# Editing a minibinder against a Streptomyces Tat pathway signal sequence domain protein

The target is a Tat pathway signal sequence domain protein from Streptomyces.

Target sequence: MPSRLSRYRRSTLALTAALATLPALSGTATADEPVDLDVAHVRAAAKVAADGTLLATRNVDSSYRAYQGAYCVKISDPRIDLSNAVITATATKIYARMLSATGEPTQDCGYATDTVTVHTIYENAVLHDAPFTVAVL

Starting binder: MEYLIQIFYKSKAAARAEAKLEDALERRLRKAGATGLKVSGLGMRASKNEPFIPAFTTDLEEAEVVKRVMKKNPAVSRVEVEERPSHDQ

Here is the predicted structure of the unmutated complex.
Amino acid sequence: MPSRLSRYRRSTLALTAALATLPALSGTATADEPVDLDVAHVRAAAKVAADGTLLATRNVDSSYRAYQGAYCVKISDPRIDLSNAVITATATKIYARMLSATGEPTQDCGYATDTVTVHTIYENAVLHDAPFTVAVL
Amino acid sequence: MEYLIQIFYKSKAAARAEAKLEDALERRLRKAGATGLKVSGLGMRASKNEPFIPAFTTDLEEAEVVKRVMKKNPAVSRVEVEERPSHDQ
């Protein structure tokens, strides 16, 4: 796999970085493509907007908002045993009070075994849309 | 068996507009024959930044209704159907 420096049309460029080669930049994909996450050692991770939009990814195939405050994040790597993985999630906005993240199959995500279910929880255990990050360690 | 139906849209704007009216989409598809269908909110496939709206049914004929109806929508690029094991509640 080529390095991650091609996200900003590097493959179609006249090699504008020829004098000082820096492999850090990416970008030949569409303007909407999720960026590669800046992580050292996680097996999968995602940054997800409140509406379900996938903003950044590592080894994540897709995400969707199942319903208010419930999200399904499909992991790309089939070798990961999600039921036994350590999974962490954090709200990226201050109004979410709690997040629940599990690698167990859930009804909300159709009992998919390759999917992490994230709930974003507000006051009085009420589910409410919120942006978050999730990682499978 | 449960069927995951992914309705892919040609643009993120089109998918967001449909997702804001997901109850209306669900009602339209149910009236067209997919009477047990559940429609969910906005999704995105990481590969090619493809926005979609997922829907779920336990009836293959309902998945075919969704494919037939949604292929007529000019904002839809394609419909994919994935079969999954189901669980009763």

All structures and binding effects here are computed predictions, and only experiments could confirm them.

## The strand edge and the tail

What does S40A/R84V/H87R do to the starting binder? It is predicted to be helpful, so this design becomes the baseline for further edits. The binder's R84 sits near the target's K74, a like charge, whereas V84 rests against the target's A112. In the tail, position 87 trades the target's Y111 for a salt bridge to E104, a hydrogen bond to S83 and packing on P105. Position 40 stays on the target's Y64 and A66. Better charge matching may explain the gain, although no edit is isolated.

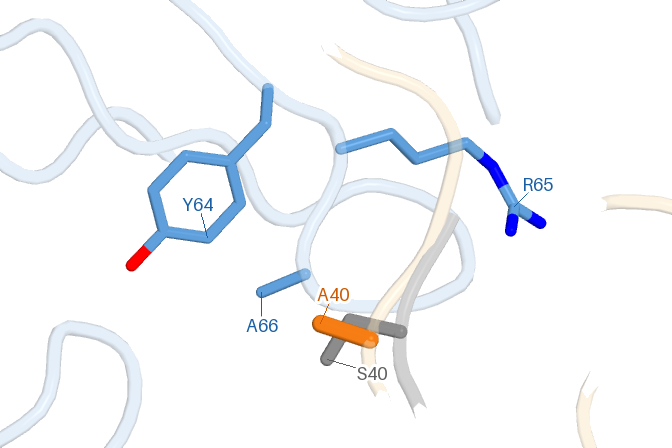
S40A beside the target's Y64, R65 and A66, with the old side chain gray, the new one orange and target residues blue. Here and below, any dashes link polar atoms that lie close in one sampled model; the text goes by what most predictions agree on, which may be fewer bonds.

How does K12P/A40S/L42G fare? It is a far poorer predicted binder, with no reliable placement on the target. In the baseline, the binder's L42 lies against the target's D51 and T53 and pairs its backbone with R65. Glycine removes that side chain, and proline may disturb the first helix, where K12 also touches the target's T53.

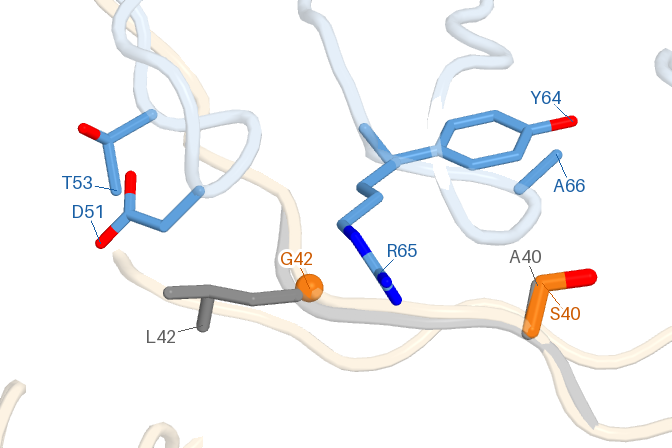
L42G and A40S, overlaid on the baseline pose, near the target's D51, T53, Y64 and A66.

What about A40S/M44V/R87H? This design is a poorer predicted binder. The binder's V44 preserves methionine's contacts with the target's T53, L54 and S63, but H87 gives up the target's E104, S83 and P105 for T113. The lost salt bridge is one plausible cause.

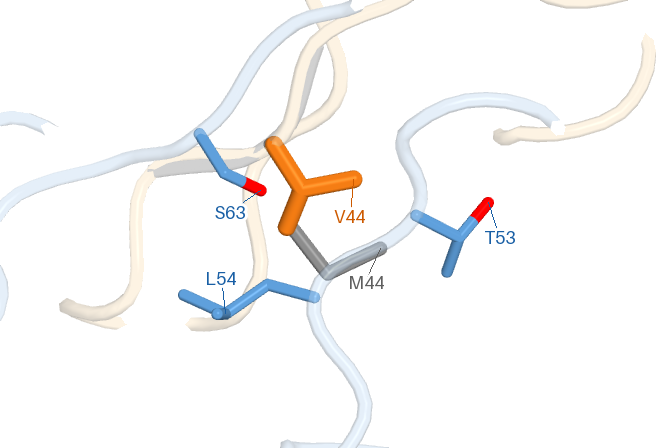
M44V beside the target's T53, L54 and S63, with the old binder overlaid on the new pose.

## The sheet around the target's Y64 and K74

What happens with A40D/F56R? The pair is predicted to be very harmful. The binder's F56 nestles against the target's Y64, C109 and G110, while R56 instead hydrogen bonds to the backbone of Q107 and D108. D40 brings a charge up to the target's Y64, and the binder's P85 loses its hydrogen bonds to the target's T113. Polar contacts seem a poor exchange for aromatic packing here.

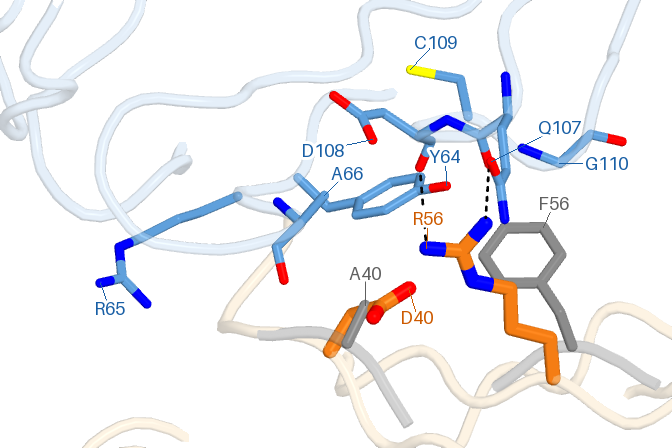
F56R and A40D among the target's Y64, A66 and Q107 through G110.

How does E82D/V84F compare? It is a much poorer predicted binder and has no dependable pose. The shorter aspartate may not reach the target's K74, the salt bridge partner of the binder's E82, and phenylalanine may crowd the spot where valine meets the target's A112.

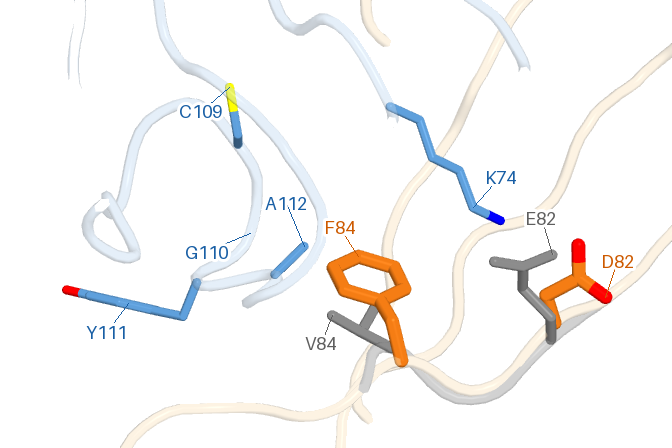
V84F and E82D near the target's K74, Y111 and A112.

What follows from L42G/R45F/P54V? These edits are predicted to be strongly harmful, leaving the binder's placement uncertain. Its R45 only grazes the target's D61 and S62, so removing the L42 side chain or altering P54, which rests on the target's Y64, may matter more.

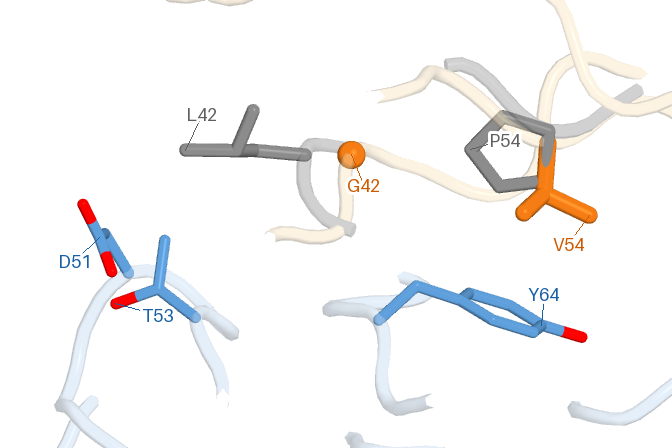
L42G and P54V, overlaid on the baseline pose, near the target's D51, T53 and Y64.

And E22Y/A40V/S86G? The result is a poorer predicted binder. V40 still meets the target's Y64 and A66, while Y22 and G86 make only glancing contact. However, the binder's P85 and R87 each lose a hydrogen bond, to the target's T113 and S83 respectively, perhaps because glycine loosens the tail between them.

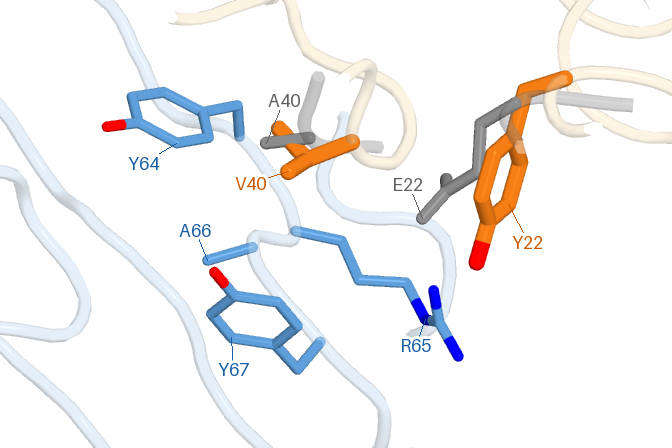
A40V and E22Y beside the target's Y64 through Y67.

## Around the target's D51, D61 and Y111

What does K12V/R45K/S86K bring? It is predicted to be helpful and becomes the baseline. Where arginine only brushes the target's D61, K45 packs against it and forms a salt bridge. K86 settles on the target's Y111, replacing serine's faint contact with T113; lysine's long carbon chain can suit an aromatic face. These gains apparently outweigh position 12 letting go of the target's T53.

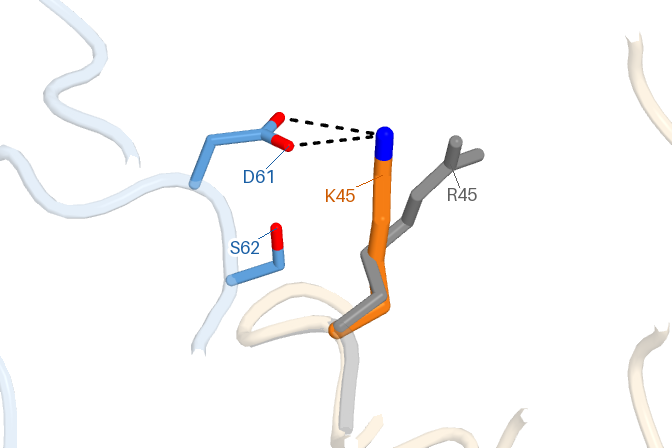
R45K beside the target's D61 and S62.

Where does L42G/P54V/D88S lead? It gives a far poorer predicted binder, in a shifted pose. Position 88, previously free, hydrogen bonds to the target's Y67 and D108, and V54 still touches the target's Y64. But G42 offers only backbone bonds, the binder's G41 unpairs from the target's R65, and K45 stops packing against the target's D61. Leucine may help hold this strand in position.

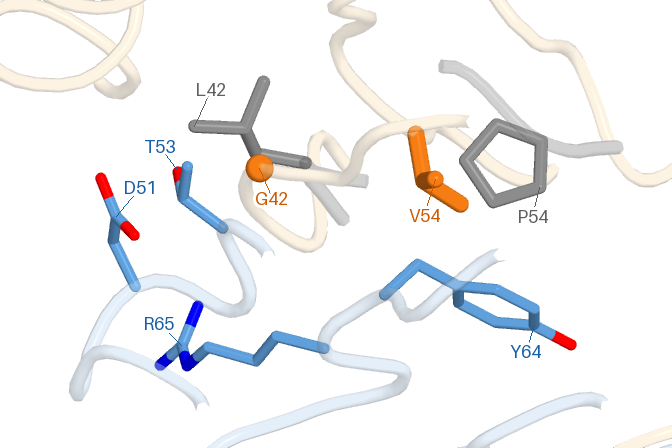
L42G and P54V with the target's D51, T53, Y64 and R65.

What is the effect of E22V/K45E/F56L? It is predicted to be very harmful, and no convincing complex emerges. E45 would put a negative charge beside the target's D61, turning attraction into repulsion, while L56 removes a ring that lies against the target's Y64. The binder's E22 has no lasting contact to lose.

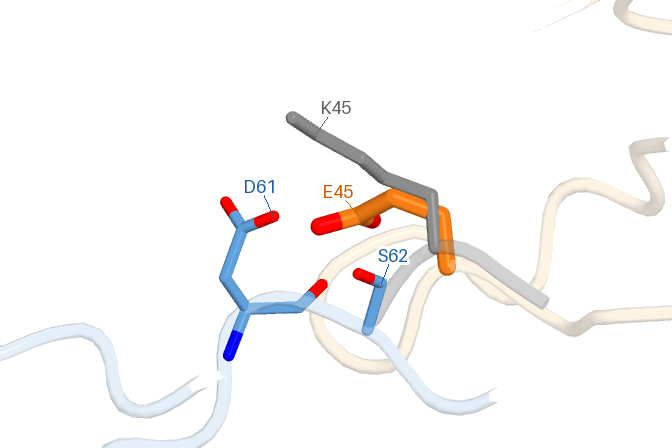
K45E, overlaid on the baseline pose, beside the target's D61 and S62.

How about just L42G/D88S? This is a much poorer predicted binder, without a trustworthy pose. The binder's D88 has no stable partner, so suspicion falls on the lost leucine packing against the target's D51 and T53. Every design containing L42G fares badly, although that edit never appears alone.

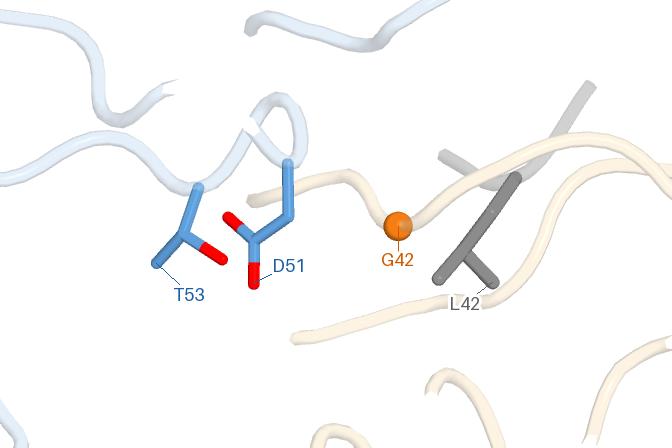
L42G near the target's D51 and T53.

## The tail, the sheet and the rim

What does P85E/K86E/R87T do in the tail? It is predicted to be severely harmful. E85 keeps a hydrogen bond to the target's T113 but loses proline's backbone pairing there and its packing on D114. E86 leaves the target's Y111, and T87 gives up the target's E104 and S83. An acidic tail probably suits this patch poorly, given the target's own E104 and D114.

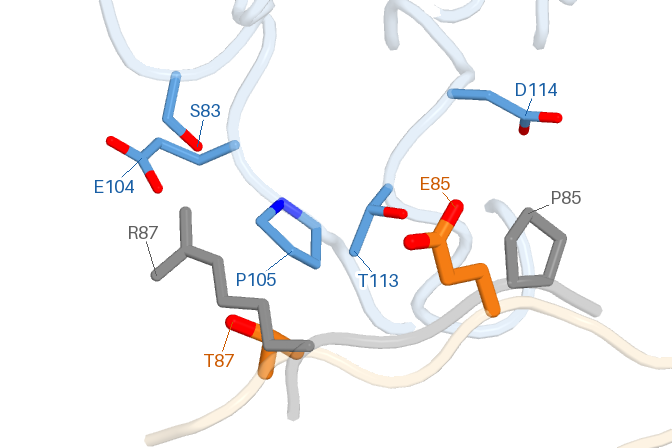
P85E and R87T among the target's S83, E104, P105, T113 and D114.

How does L4Q/P54V turn out? It is a poorer predicted binder. Position 4 has no regular target contact before or after, and valine touches the target's Y64 as proline does, so the contacts do not explain the result.

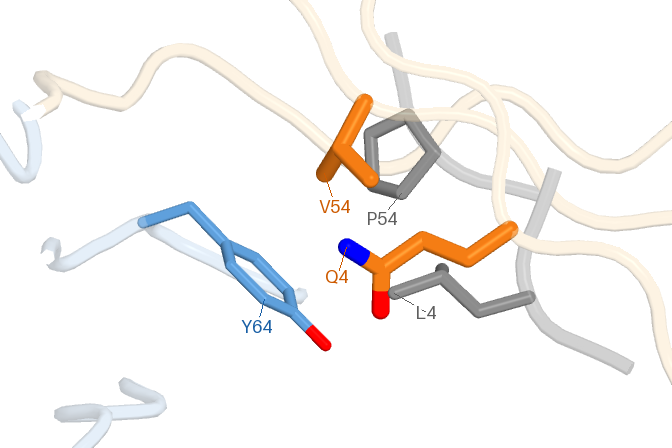
P54V and L4Q near the target's Y64.

What if the pair is L4Q/D88S? This is a better predicted binder and the new baseline. The contacts offer no clear reason: Q4 now skims the target's Y64, position 88 remains unengaged, and the binder's F52 slips off that tyrosine. The comparison suggests P54V is the liability in the preceding design, though D88S could instead be offsetting a cost of L4Q.

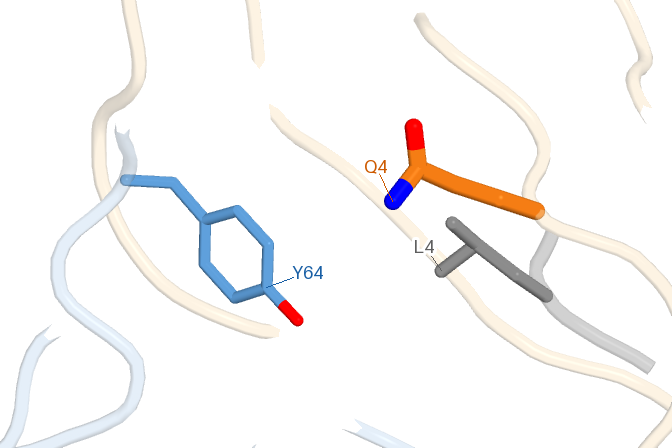
L4Q near the target's Y64.

What comes of L42I/K45D/A46P? The combination is predicted to be very harmful, with no reliable pose. The binder's A46 makes a backbone hydrogen bond with the target's D61, which proline, rigid and lacking an amide hydrogen, could disrupt. D45 would repel that same aspartate, and isoleucine may fit the target's D51 and T53 differently from leucine.

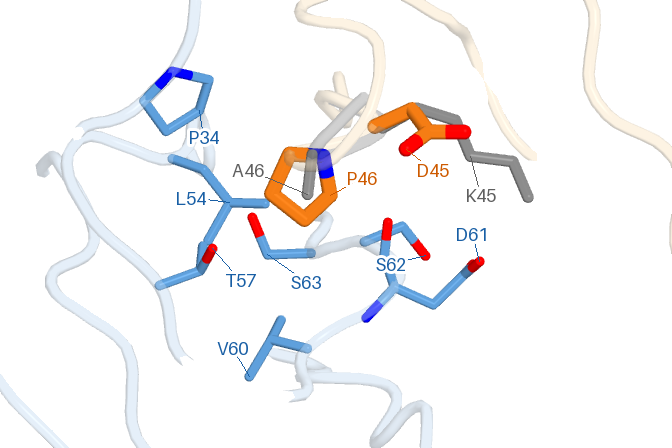
A46P and K45D, overlaid on the baseline pose, near the target's V60 through S63.

What does E22L/K38E change? It is predicted to be helpful and is carried forward. Position 22 loses a faint contact with the target's R65, position 38 stays clear of the target, and the binder's E82 even approaches a like charge, the target's D61. These contacts leave the gain unexplained.

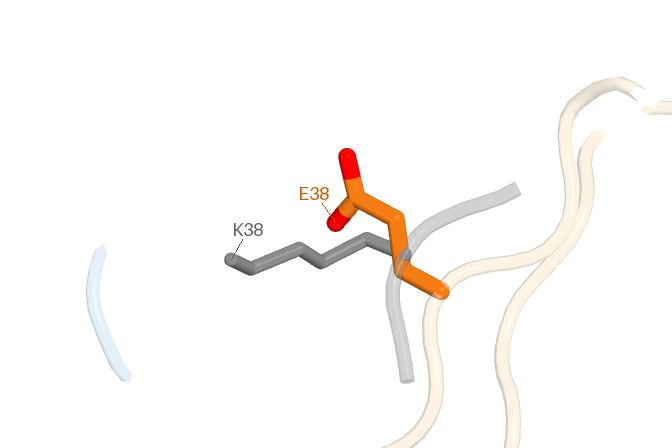
K38E, with no target residue close enough to draw.

## The whole interface

This last baseline is the best design overall and a far better predicted binder than the start. It carries L4Q/K12V/E22L/K38E/S40A/R45K/R84V/S86K/H87R/D88S.

Final binder: MEYQIQIFYKSVAAARAEAKLLDALERRLRKAGATGLEVAGLGMKASKNEPFIPAFTTDLEEAEVVKRVMKKNPAVSRVEVEEVPKRSQ

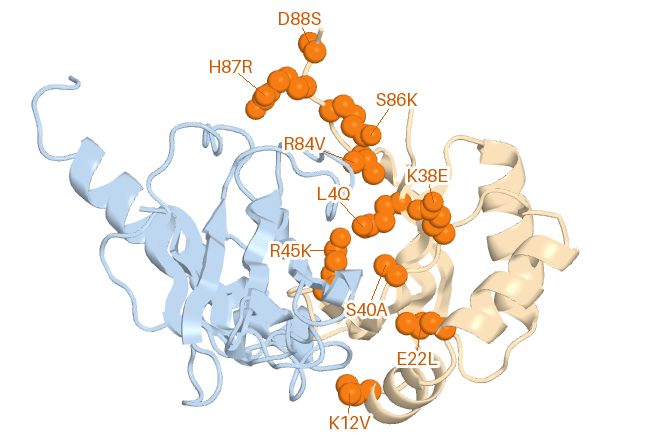
The final complex, with the target pale blue, the binder pale orange and side chains that differ from the start as orange spheres.

The predictions favor a binder whose G41, L42, M44 and A46 pair their backbone with the target's strand from D61 to R65. Along that edge, they favor leucine at 42 against the target's D51 and T53, methionine at 44 against T53 and L54, and lysine at 45 facing D61. The target's Y64 appears best served by the binder's small A40, its P54 and its aromatic F56.

Toward the tail, the favored binder offers glutamate at 82 to the target's K74, valine at 84 to A112, proline at 85 to T113 and D114, lysine at 86 to Y111 and arginine at 87 to E104.

Because the edits come in groups, each preference is an inference. Taken together, the predictions argue against glycine at binder position 42, proline at 46, valine at 54, losing the ring at 56, and acidic side chains at 45, 85 or 86.